# Mutating a nanobody against a DUF721 domain-containing protein

The target is a DUF721 domain-containing protein from a Saprospiraceae bacterium.

Target sequence: MKKNNEQKLNEILAEFKNQKQLKSNLIKKDIMQAWENIFGDFIKSYTLELRYIDNTVIVKLNSSSLKKELMMNRQKILDQLRQRLPELKIHDIEIR

Starting nanobody, numbered sequentially along the chain: EVQLVESGGGLVQAGGSLRLSCVASGITSDIPHMAWYRQPPGNERDWVATILFSFIDVADSVKGRFTVSRDNAKNTLYLQMNSLEPEDTATYYCWDGEENIWGQGTLVTVSS

Modelled complex:
């Protein structure tokens, strides 16, 4: 009796952990796909990292001139990401 | 519908110049992103030049010889090609990034 309850709890906790990790990986993949859809394949060689933290998309670029240009158009880019990924409720984008 | 039509290709001797045009018709996006690609005979398509907002970049292999520009009043993307070499022989394609569409291409042949 005690064994069955402890085994069931451990299985539930393991499933929660696996679901959280899988969801995080899927979200990152979806955001990266949206990023590439907005800018095309060429943006991949400029994109060093993409993260999603606290409803904020964080993108690191390897070009100062591209960074400045995208920062100047930040609101348009945010609107495009929101249109493509409405379920995420993206609040902001940081271009570093 | 959005369509891209390239023109200006042809046969030119090495050292010569050509200007390609790409006329966009229809409604374009809020993110003005256009590019030139080329496909040499028997090879894969290569990136040549990009305009994204005011950001301009060209491939190292054509830097200093090719210039990309845009005339918003005519909805036309240009590729000015100077000091052409036989290795520049390819079909040149215009690409619109927002709609992800391609033109039909214009052939450039550079003879030695």
């Amino acid at each position: 009796m005690k064994k069955n309850n402890e085994q069931k709890l451990n299985e539930i906790l393991a499933e929660f952990k696996n679901q959280k990790q899988l969801k995080s990986n899927l979200i990152k993949k979806d955001i990266m796909q949206a990023w590439e859809n907005i800018f095309g394949d060429f943006i991949k060689s400029y994109t060093l990292e993409l993260r999603y933290i606290d409803n904020t998309v964080i993108v690191k670029l390897n070009s100062s001139s591209l960074k400045k240009e995208l920062m100047m158009n930040r609101q348009k880019i945010l609107d495009q990401l929101r249109q493509r990924l409405p379920e995420l409720k993206i609040h902001d984008i940081e271009i570093r | 519908e959005v369509q891209l039509v390239e023109s200006g290709g042809g046969l030119v001797q090495a050292g010569g110049s050509l200007r390609l045009s790409c006329v966009a018709s229809g409604i374009t996006s809020d993110i003005p992103h256009m590019a030139w690609y080329r496909q040499p005979p028997g090879n894969e398509r290569d990136w040549v030049a990009t305009i994204l907002f005011s950001f301009i970049d060209v491939a190292d292999s054509v830097k200093g010889r090719f210039t990309v520009s845009r005339d918003n009043a005519k909805n036309t993307l240009y590729l000015q090609m100077n000091s052409l070499e036989p290795e520049d022989t390819a079909t040149y394609y215009c690409w619109d990034g927002e709609e992800n569409i391609w033109g039909q291409g214009t052939l450039v042949t550079v003879s030695s």

All structures and outcomes here are model predictions, and none has been checked by experiment.

## L52F and F55L

Q: With the starting nanobody as the baseline, is the predicted binding of L52F plus F55L tighter, looser or the same?

A: Much looser. In the binder's CDR2, Leu52 rests on target Phe39, while Phe55 lies against target Phe42, Tyr46, Ser65, Leu66 and Glu69. Exchanging the side chains leaves no reliable pose, suggesting that their placement matters as well as their hydrophobicity.

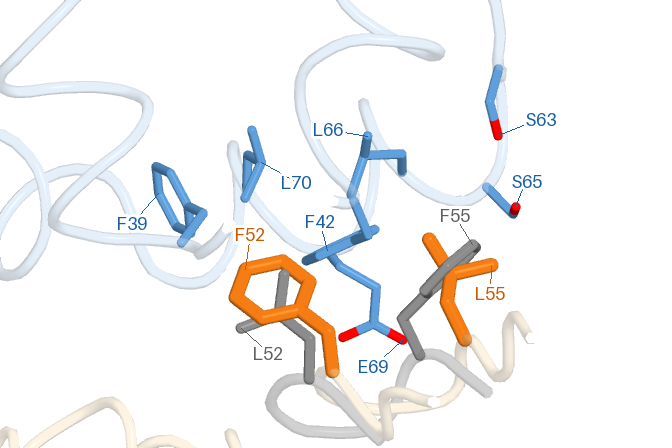
L52F and F55L near target Phe39, Phe42 and Leu66, with old side chains in gray, new ones in orange and target residues in blue. The close-ups each come from a single predicted structure, whose polar contacts are dashed; some don't hold up in repeat predictions, and the text doesn't count them.

## T50F and F53N

Q: Are T50F and F53N together likely to strengthen binding in the model?

A: No, they are probably neutral, and the baseline stays. Phe50 keeps the threonine's contact with target Phe42 and adds Tyr46. Asn53 gives up the old ring's packing on target Asn73 but hydrogen-bonds to Glu69. New polar contacts elsewhere, including a salt bridge from binder Glu98 to target Lys76, bring no net gain.

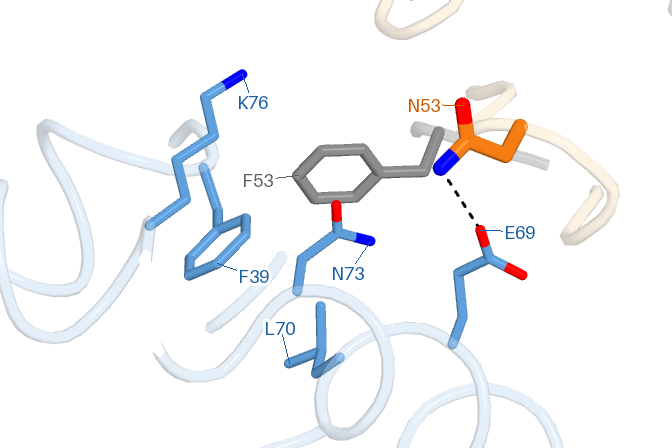
F53N beside target Glu69 and Asn73.

## F55R

Q: Would you classify F55R as affinity-enhancing, affinity-reducing or neutral in the prediction?

A: Strongly affinity-reducing. With arginine, the model cannot place the binder confidently. Although target Glu69 is nearby, a flexible, charged chain is probably a poor substitute for a ring lying against target Phe42, Tyr46 and Leu66.

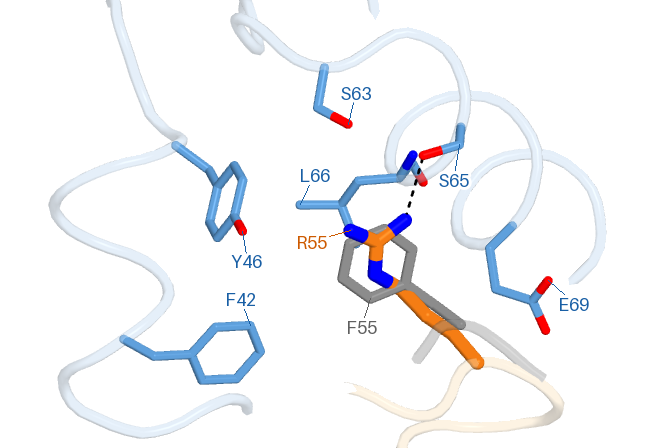
F55R among target Phe42, Tyr46, Leu66 and Glu69.

## I31V and F55Q

Q: Suppose I31V and F55Q are introduced. What happens to predicted binding?

A: It weakens. Valine shortens CDR1's Ile31, which touches target Gln80, and glutamine puts a polar amide in place of the Phe55 ring. No dependable pose emerges. Losing the ring is the likelier cause, though the pair cannot be separated.

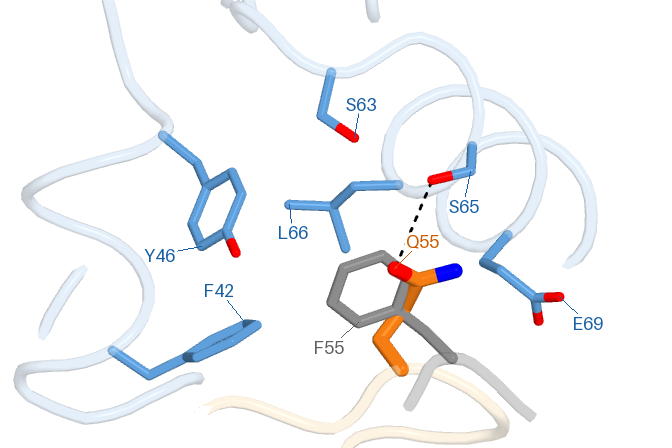
F55Q among target Phe42, Tyr46 and Leu66.

## F53G and E98F

Q: Do F53G and E98F tend to improve or spoil modelled binding?

A: They improve it greatly, and this variant becomes the baseline. In CDR3, Glu98 only grazes target Gln80 and Arg84, whereas Phe98 packs against Ile38, Phe39, Asn73 and Lys76, and its backbone hydrogen-bonds to Gln80. Gly53 surrenders most of the old ring's contact, but binder Leu52 and Ser54 gain contacts with target Glu69. Covering a partly hydrophobic patch plausibly helps, although the glycine may contribute too.

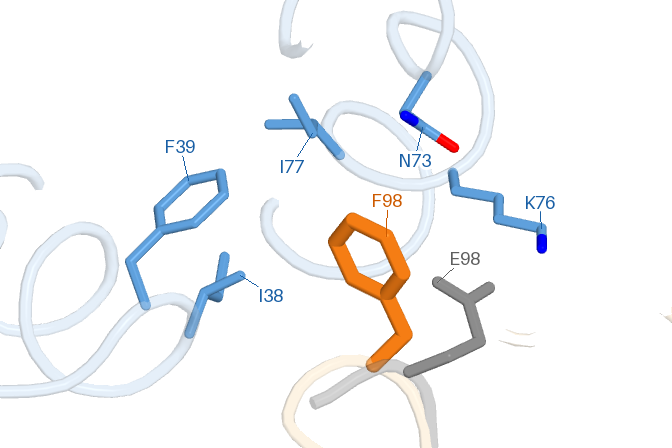
E98F near target Ile38, Phe39, Asn73 and Lys76, with the old binder laid onto the new pose.

## S54K and F55Y

Q: What is your verdict on S54K plus F55Y: tighter, looser or unchanged predicted binding?

A: Much looser. Ser54 makes two hydrogen bonds to target Glu69, while Lys54 holds no lasting contact despite its complementary charge. Tyr55 keeps most of the ring's packing and hydrogen-bonds to target Ser63 and Ser65, but binder His33 loses its bond to the target Phe39 backbone. Either mutation could be responsible.

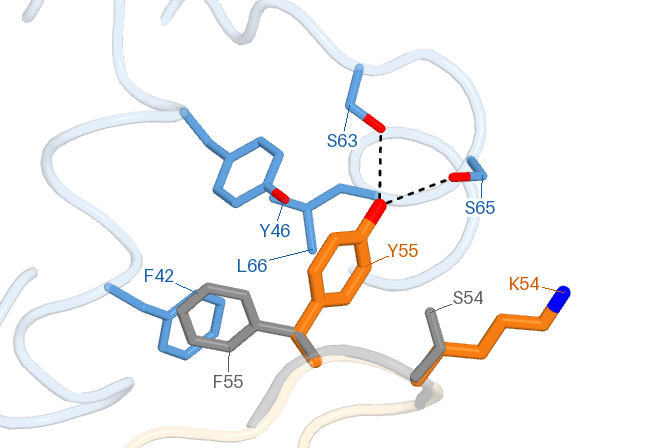
S54K and F55Y near target Tyr46, Ser63 and Ser65, with the old binder laid onto the new pose.

## D57M

Q: Is D57M expected to strengthen binding?

A: No, it probably weakens it. CDR2's Asp57 hydrogen-bonds to target Tyr46, whereas methionine only packs against Tyr46 and Phe42. Binder His33 and Tyr37 also lose hydrogen bonds to the target backbone, and Phe55 leaves target Ser65. The long side chain may unsettle the surrounding fit.

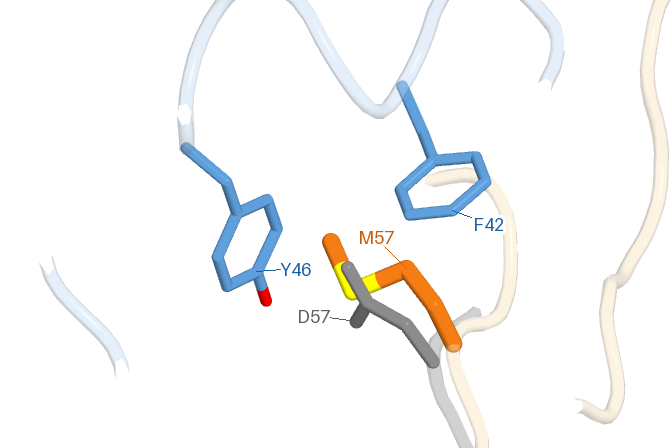
D57M beside target Phe42 and Tyr46.

## T50Y and F55V

Q: Is the T50Y and F55V variant predicted to be affinity-enhancing, affinity-reducing or neutral?

A: Strongly affinity-reducing. Tyrosine adds bulk where Thr50 meets target Phe42, and valine shrinks the side chain that spans target Phe42, Tyr46 and Leu66. The model finds no convincing pose. Since an earlier variant tolerates a ring at 50, suspicion falls more on Val55.

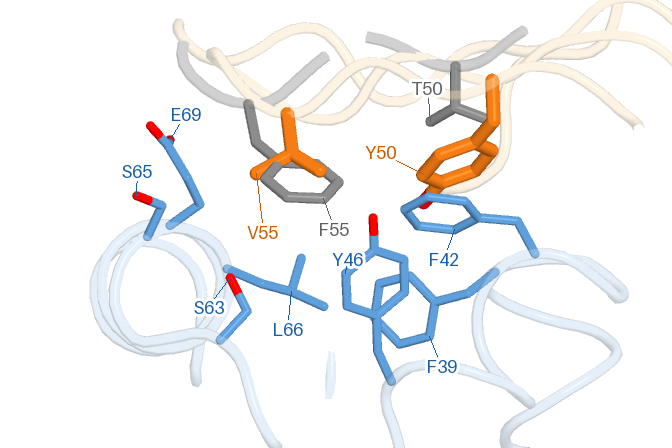
T50Y and F55V near target Phe42, Tyr46 and Leu66.

## I31Y and L52T

Q: If the binder takes on I31Y and L52T, how does its computed binding respond?

A: It changes little, so neither is kept. Ile31 has no steady contact in this baseline, and Tyr31 reaches target Glu69 and Asn73. However, Thr52 only brushes target Glu69 and Leu70, where leucine packs, and binder Phe98 leaves target Asn73. These losses may offset the gains.

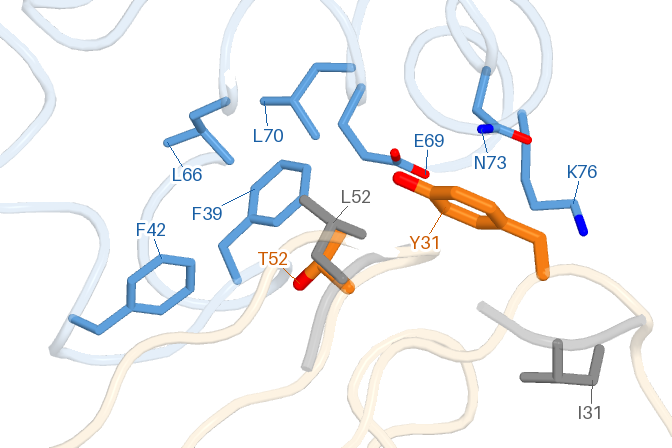
I31Y and L52T near target Glu69, Leu70 and Asn73.

## F98L

Q: Can you tell whether F98L improves or spoils predicted binding?

A: It spoils it. Leucine only skims target Ile38 and Gln80, losing the ring's packing and the backbone hydrogen bond. Binder Trp95 picks up target Asn37, apparently too little to compensate. Position 98 seems to need a broad side chain as well as a nonpolar one.

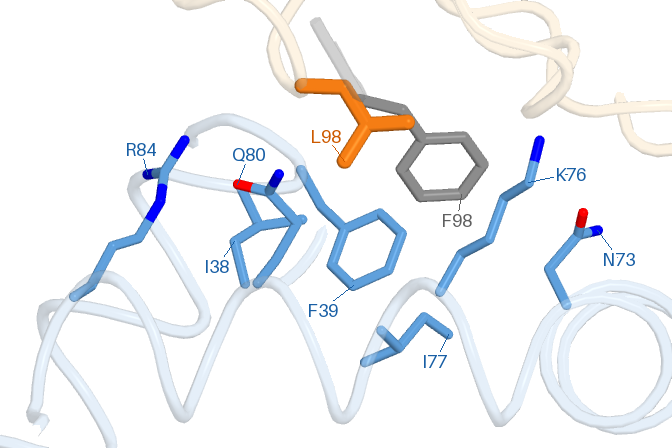
F98L near target Ile38, Phe39 and Gln80.

## W95F and F98Y

Q: Does the model give W95F plus F98Y tighter, looser or the same binding?

A: Looser. CDR3's Trp95 covers target Phe39 and Gly40, while the smaller Phe95 makes only glancing contact with Asn37 and Ile38. Tyr98 keeps much of the old packing, exchanging target Ile38 for Ile77. Reduced coverage at 95 could matter, but so could the new hydroxyl.

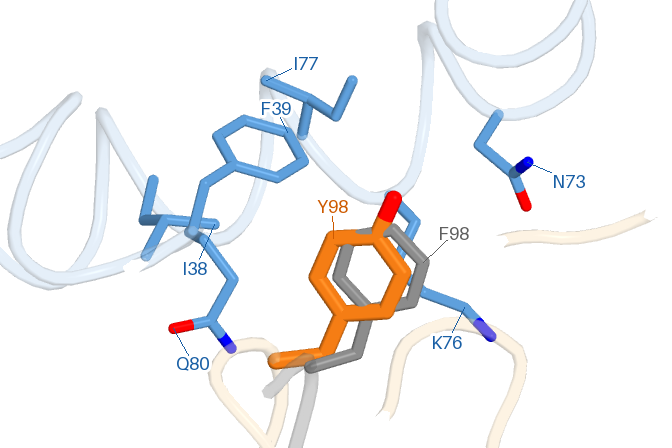
F98Y among target Phe39, Asn73, Lys76 and Ile77.

## P32E

Q: Is P32E likely to strengthen modelled binding?

A: No, it is probably neutral and is not carried forward. Proline and glutamate at this CDR1 position both sit at the fringe of target Asn73 and Lys76. No salt bridge forms with the lysine, which may explain why the charge adds nothing.

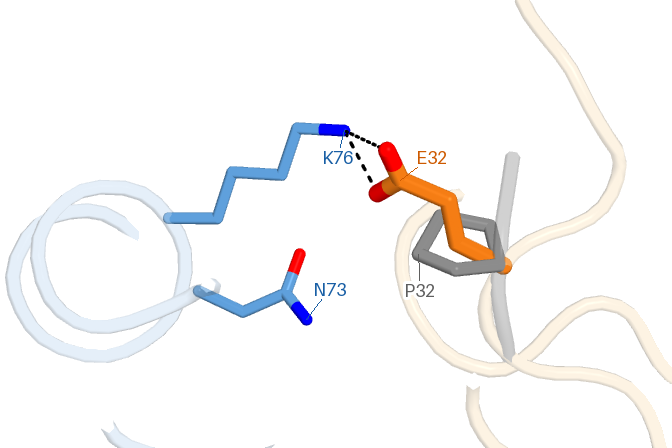
P32E near target Asn73 and Lys76.

## F98Y

Q: How would you classify the predicted effect of F98Y alone on affinity?

A: Strongly affinity-reducing. Tyr98 gains a hydrogen bond to target Asn73 and keeps the backbone bond to Gln80, but no longer packs on Ile38 or Phe39. The hydroxyl probably suits this hydrophobic patch poorly. Tyrosine does retain target Phe39 when paired with W95F, which may account for that variant's smaller loss.

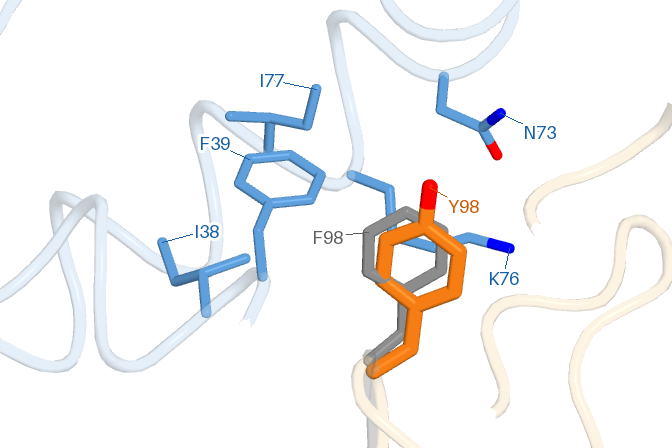
F98Y among target Ile38, Phe39 and Asn73.

## G97I

Q: Suppose G97I is introduced. What happens to predicted binding?

A: It improves, giving a new baseline. CDR3's Gly97 hardly reaches target Ile38, while isoleucine packs on Phe39. Binder His33 shifts from target Phe39 to a hydrogen bond with Asn73, and binder Leu52 gains target Phe42. The added nonpolar contact seems to outweigh the loss of two hydrogen bonds to the target backbone.

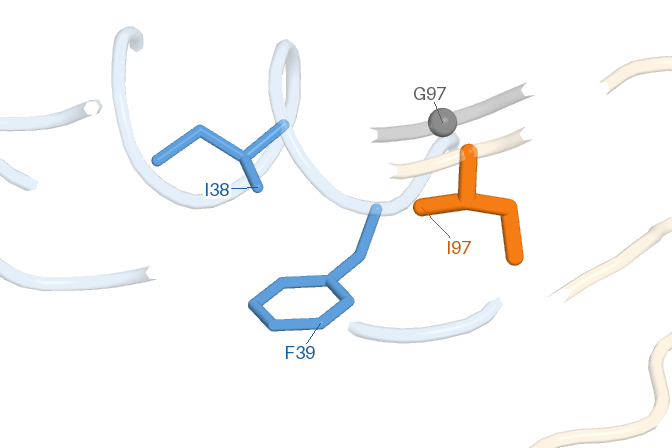
G97I beside target Ile38 and Phe39.

## F55S

Q: Does F55S tend to improve or spoil computed binding?

A: It spoils it badly. Serine makes only faint contact where the ring packs on target Phe42, Tyr46 and Leu66. Binder Ser54 and Asp57 also lose their hydrogen bonds to target Glu69 and Tyr46, and new contacts from binder His33 and Leu52 do not rescue the variant. Phe55 appears to hold its CDR2 neighbours in position.

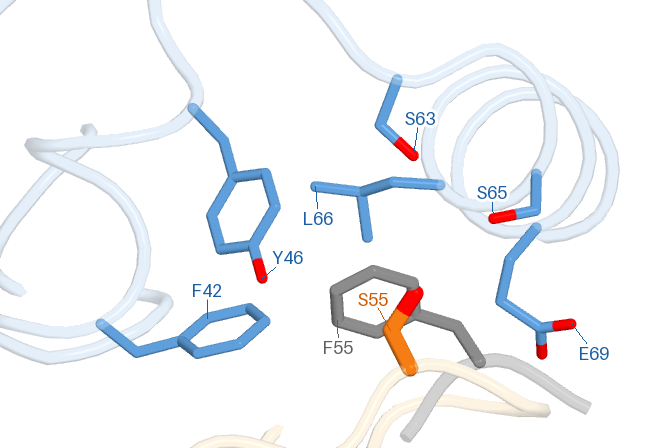
F55S among target Phe42, Tyr46 and Leu66.

## I31M and T50W

Q: Is predicted binding with I31M and T50W tighter, looser or the same?

A: Much looser. Neither isoleucine nor methionine at 31 holds a contact. Trp50 adds target Phe39 to the threonine's Phe42 contact, but binder Leu52 and Phe55 both lose Phe42, and Ser54 loses a bond to target Glu69. The large indole may crowd its neighbours, though it is not tested alone.

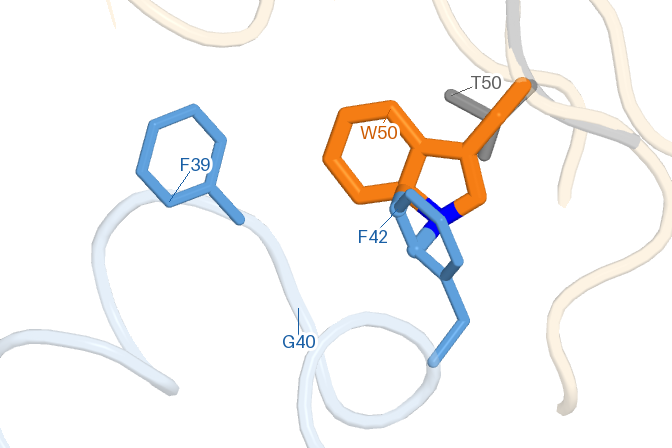
T50W near target Phe39, Gly40 and Phe42.

## H33F and D57P

Q: Are H33F and D57P together expected to strengthen binding?

A: Yes, and both join the baseline. In CDR1, His33 hydrogen-bonds to target Asn73, whereas Phe33 packs across Phe39, Glu69, Leu70 and Asn73. Pro57 trades the aspartate's bond to target Tyr46 for packing on Phe42 and Tyr46, while binder Phe55 leaves Phe42. Methionine at 57 touches the same pair yet fares worse, so the gain may come from Phe33, from proline's compact rigidity, or from both.

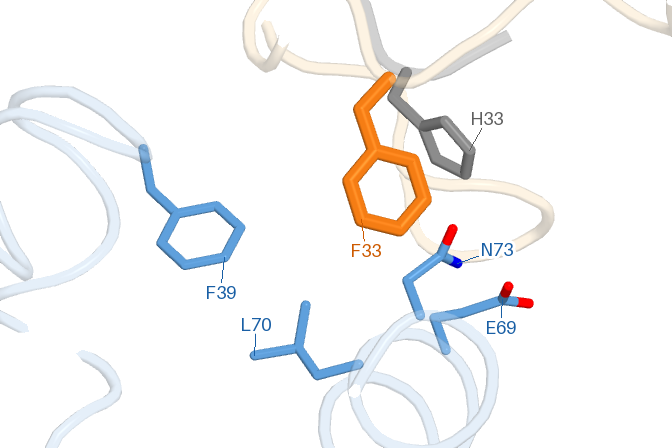
H33F among target Phe39, Glu69, Leu70 and Asn73.

## F33L

Q: Is F33L affinity-enhancing, affinity-reducing or neutral in the model?

A: Affinity-reducing, so Phe33 stays. Leucine keeps only the contact with target Asn73 and loses Phe39, Glu69 and Leu70. It probably lacks the reach and flat face needed to span them.

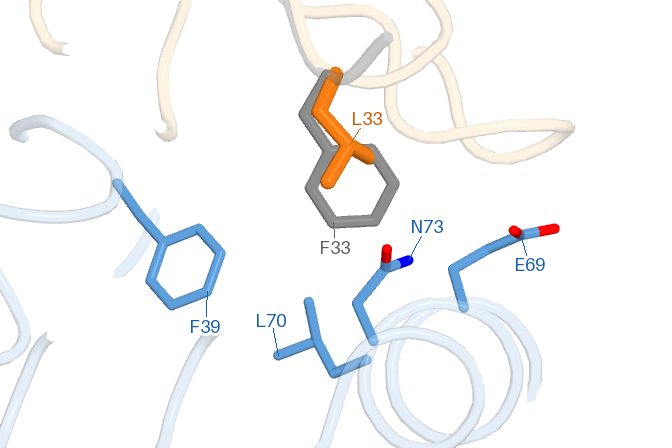
F33L among target Phe39, Glu69, Leu70 and Asn73.

## What the predictions favor

The best design carries H33F, F53G, D57P, G97I and E98F. It has a confidently modelled interface and is predicted to bind far better than the starting nanobody.

Final sequence: EVQLVESGGGLVQAGGSLRLSCVASGITSDIPFMAWYRQPPGNERDWVATILGSFIPVADSVKGRFTVSRDNAKNTLYLQMNSLEPEDTATYYCWDIFENIWGQGTLVTVSS

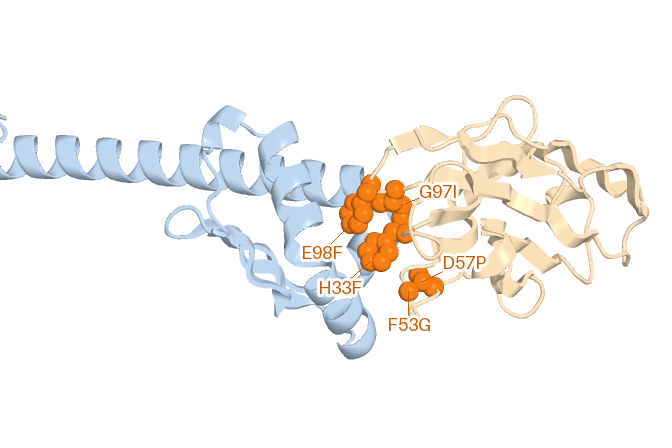
The final complex, with the target in pale blue, the binder in pale orange and side chains that differ from the start as orange spheres.

The predictions favor close nonpolar packing on the target's helices, led by three binder phenylalanines. Phe55 covers target Tyr46, Ser65 and Leu66, and every variant replacing it fares worse. Phe98 covers target Ile38, Phe39, Asn73, Lys76 and Ile77, with a backbone bond to Gln80. Phe33 spans target Phe39, Glu69, Leu70 and Asn73.

Around these, the favored binder places Trp95 and Ile97 on target Phe39, and framework Trp47 with the smaller Thr50, Leu52 and Pro57 on target Phe42. Binder Ser54 supplies hydrogen bonds to target Glu69, while positions 31 and 32 seem to contribute little.

The models argue against leucine at binder positions 33 and 98, tyrosine at 98, small or charged residues at 55, methionine at 57 and, less certainly, tryptophan at 50. An extra hydrogen bond or a complementary charge does not appear to repay lost aromatic packing on this target.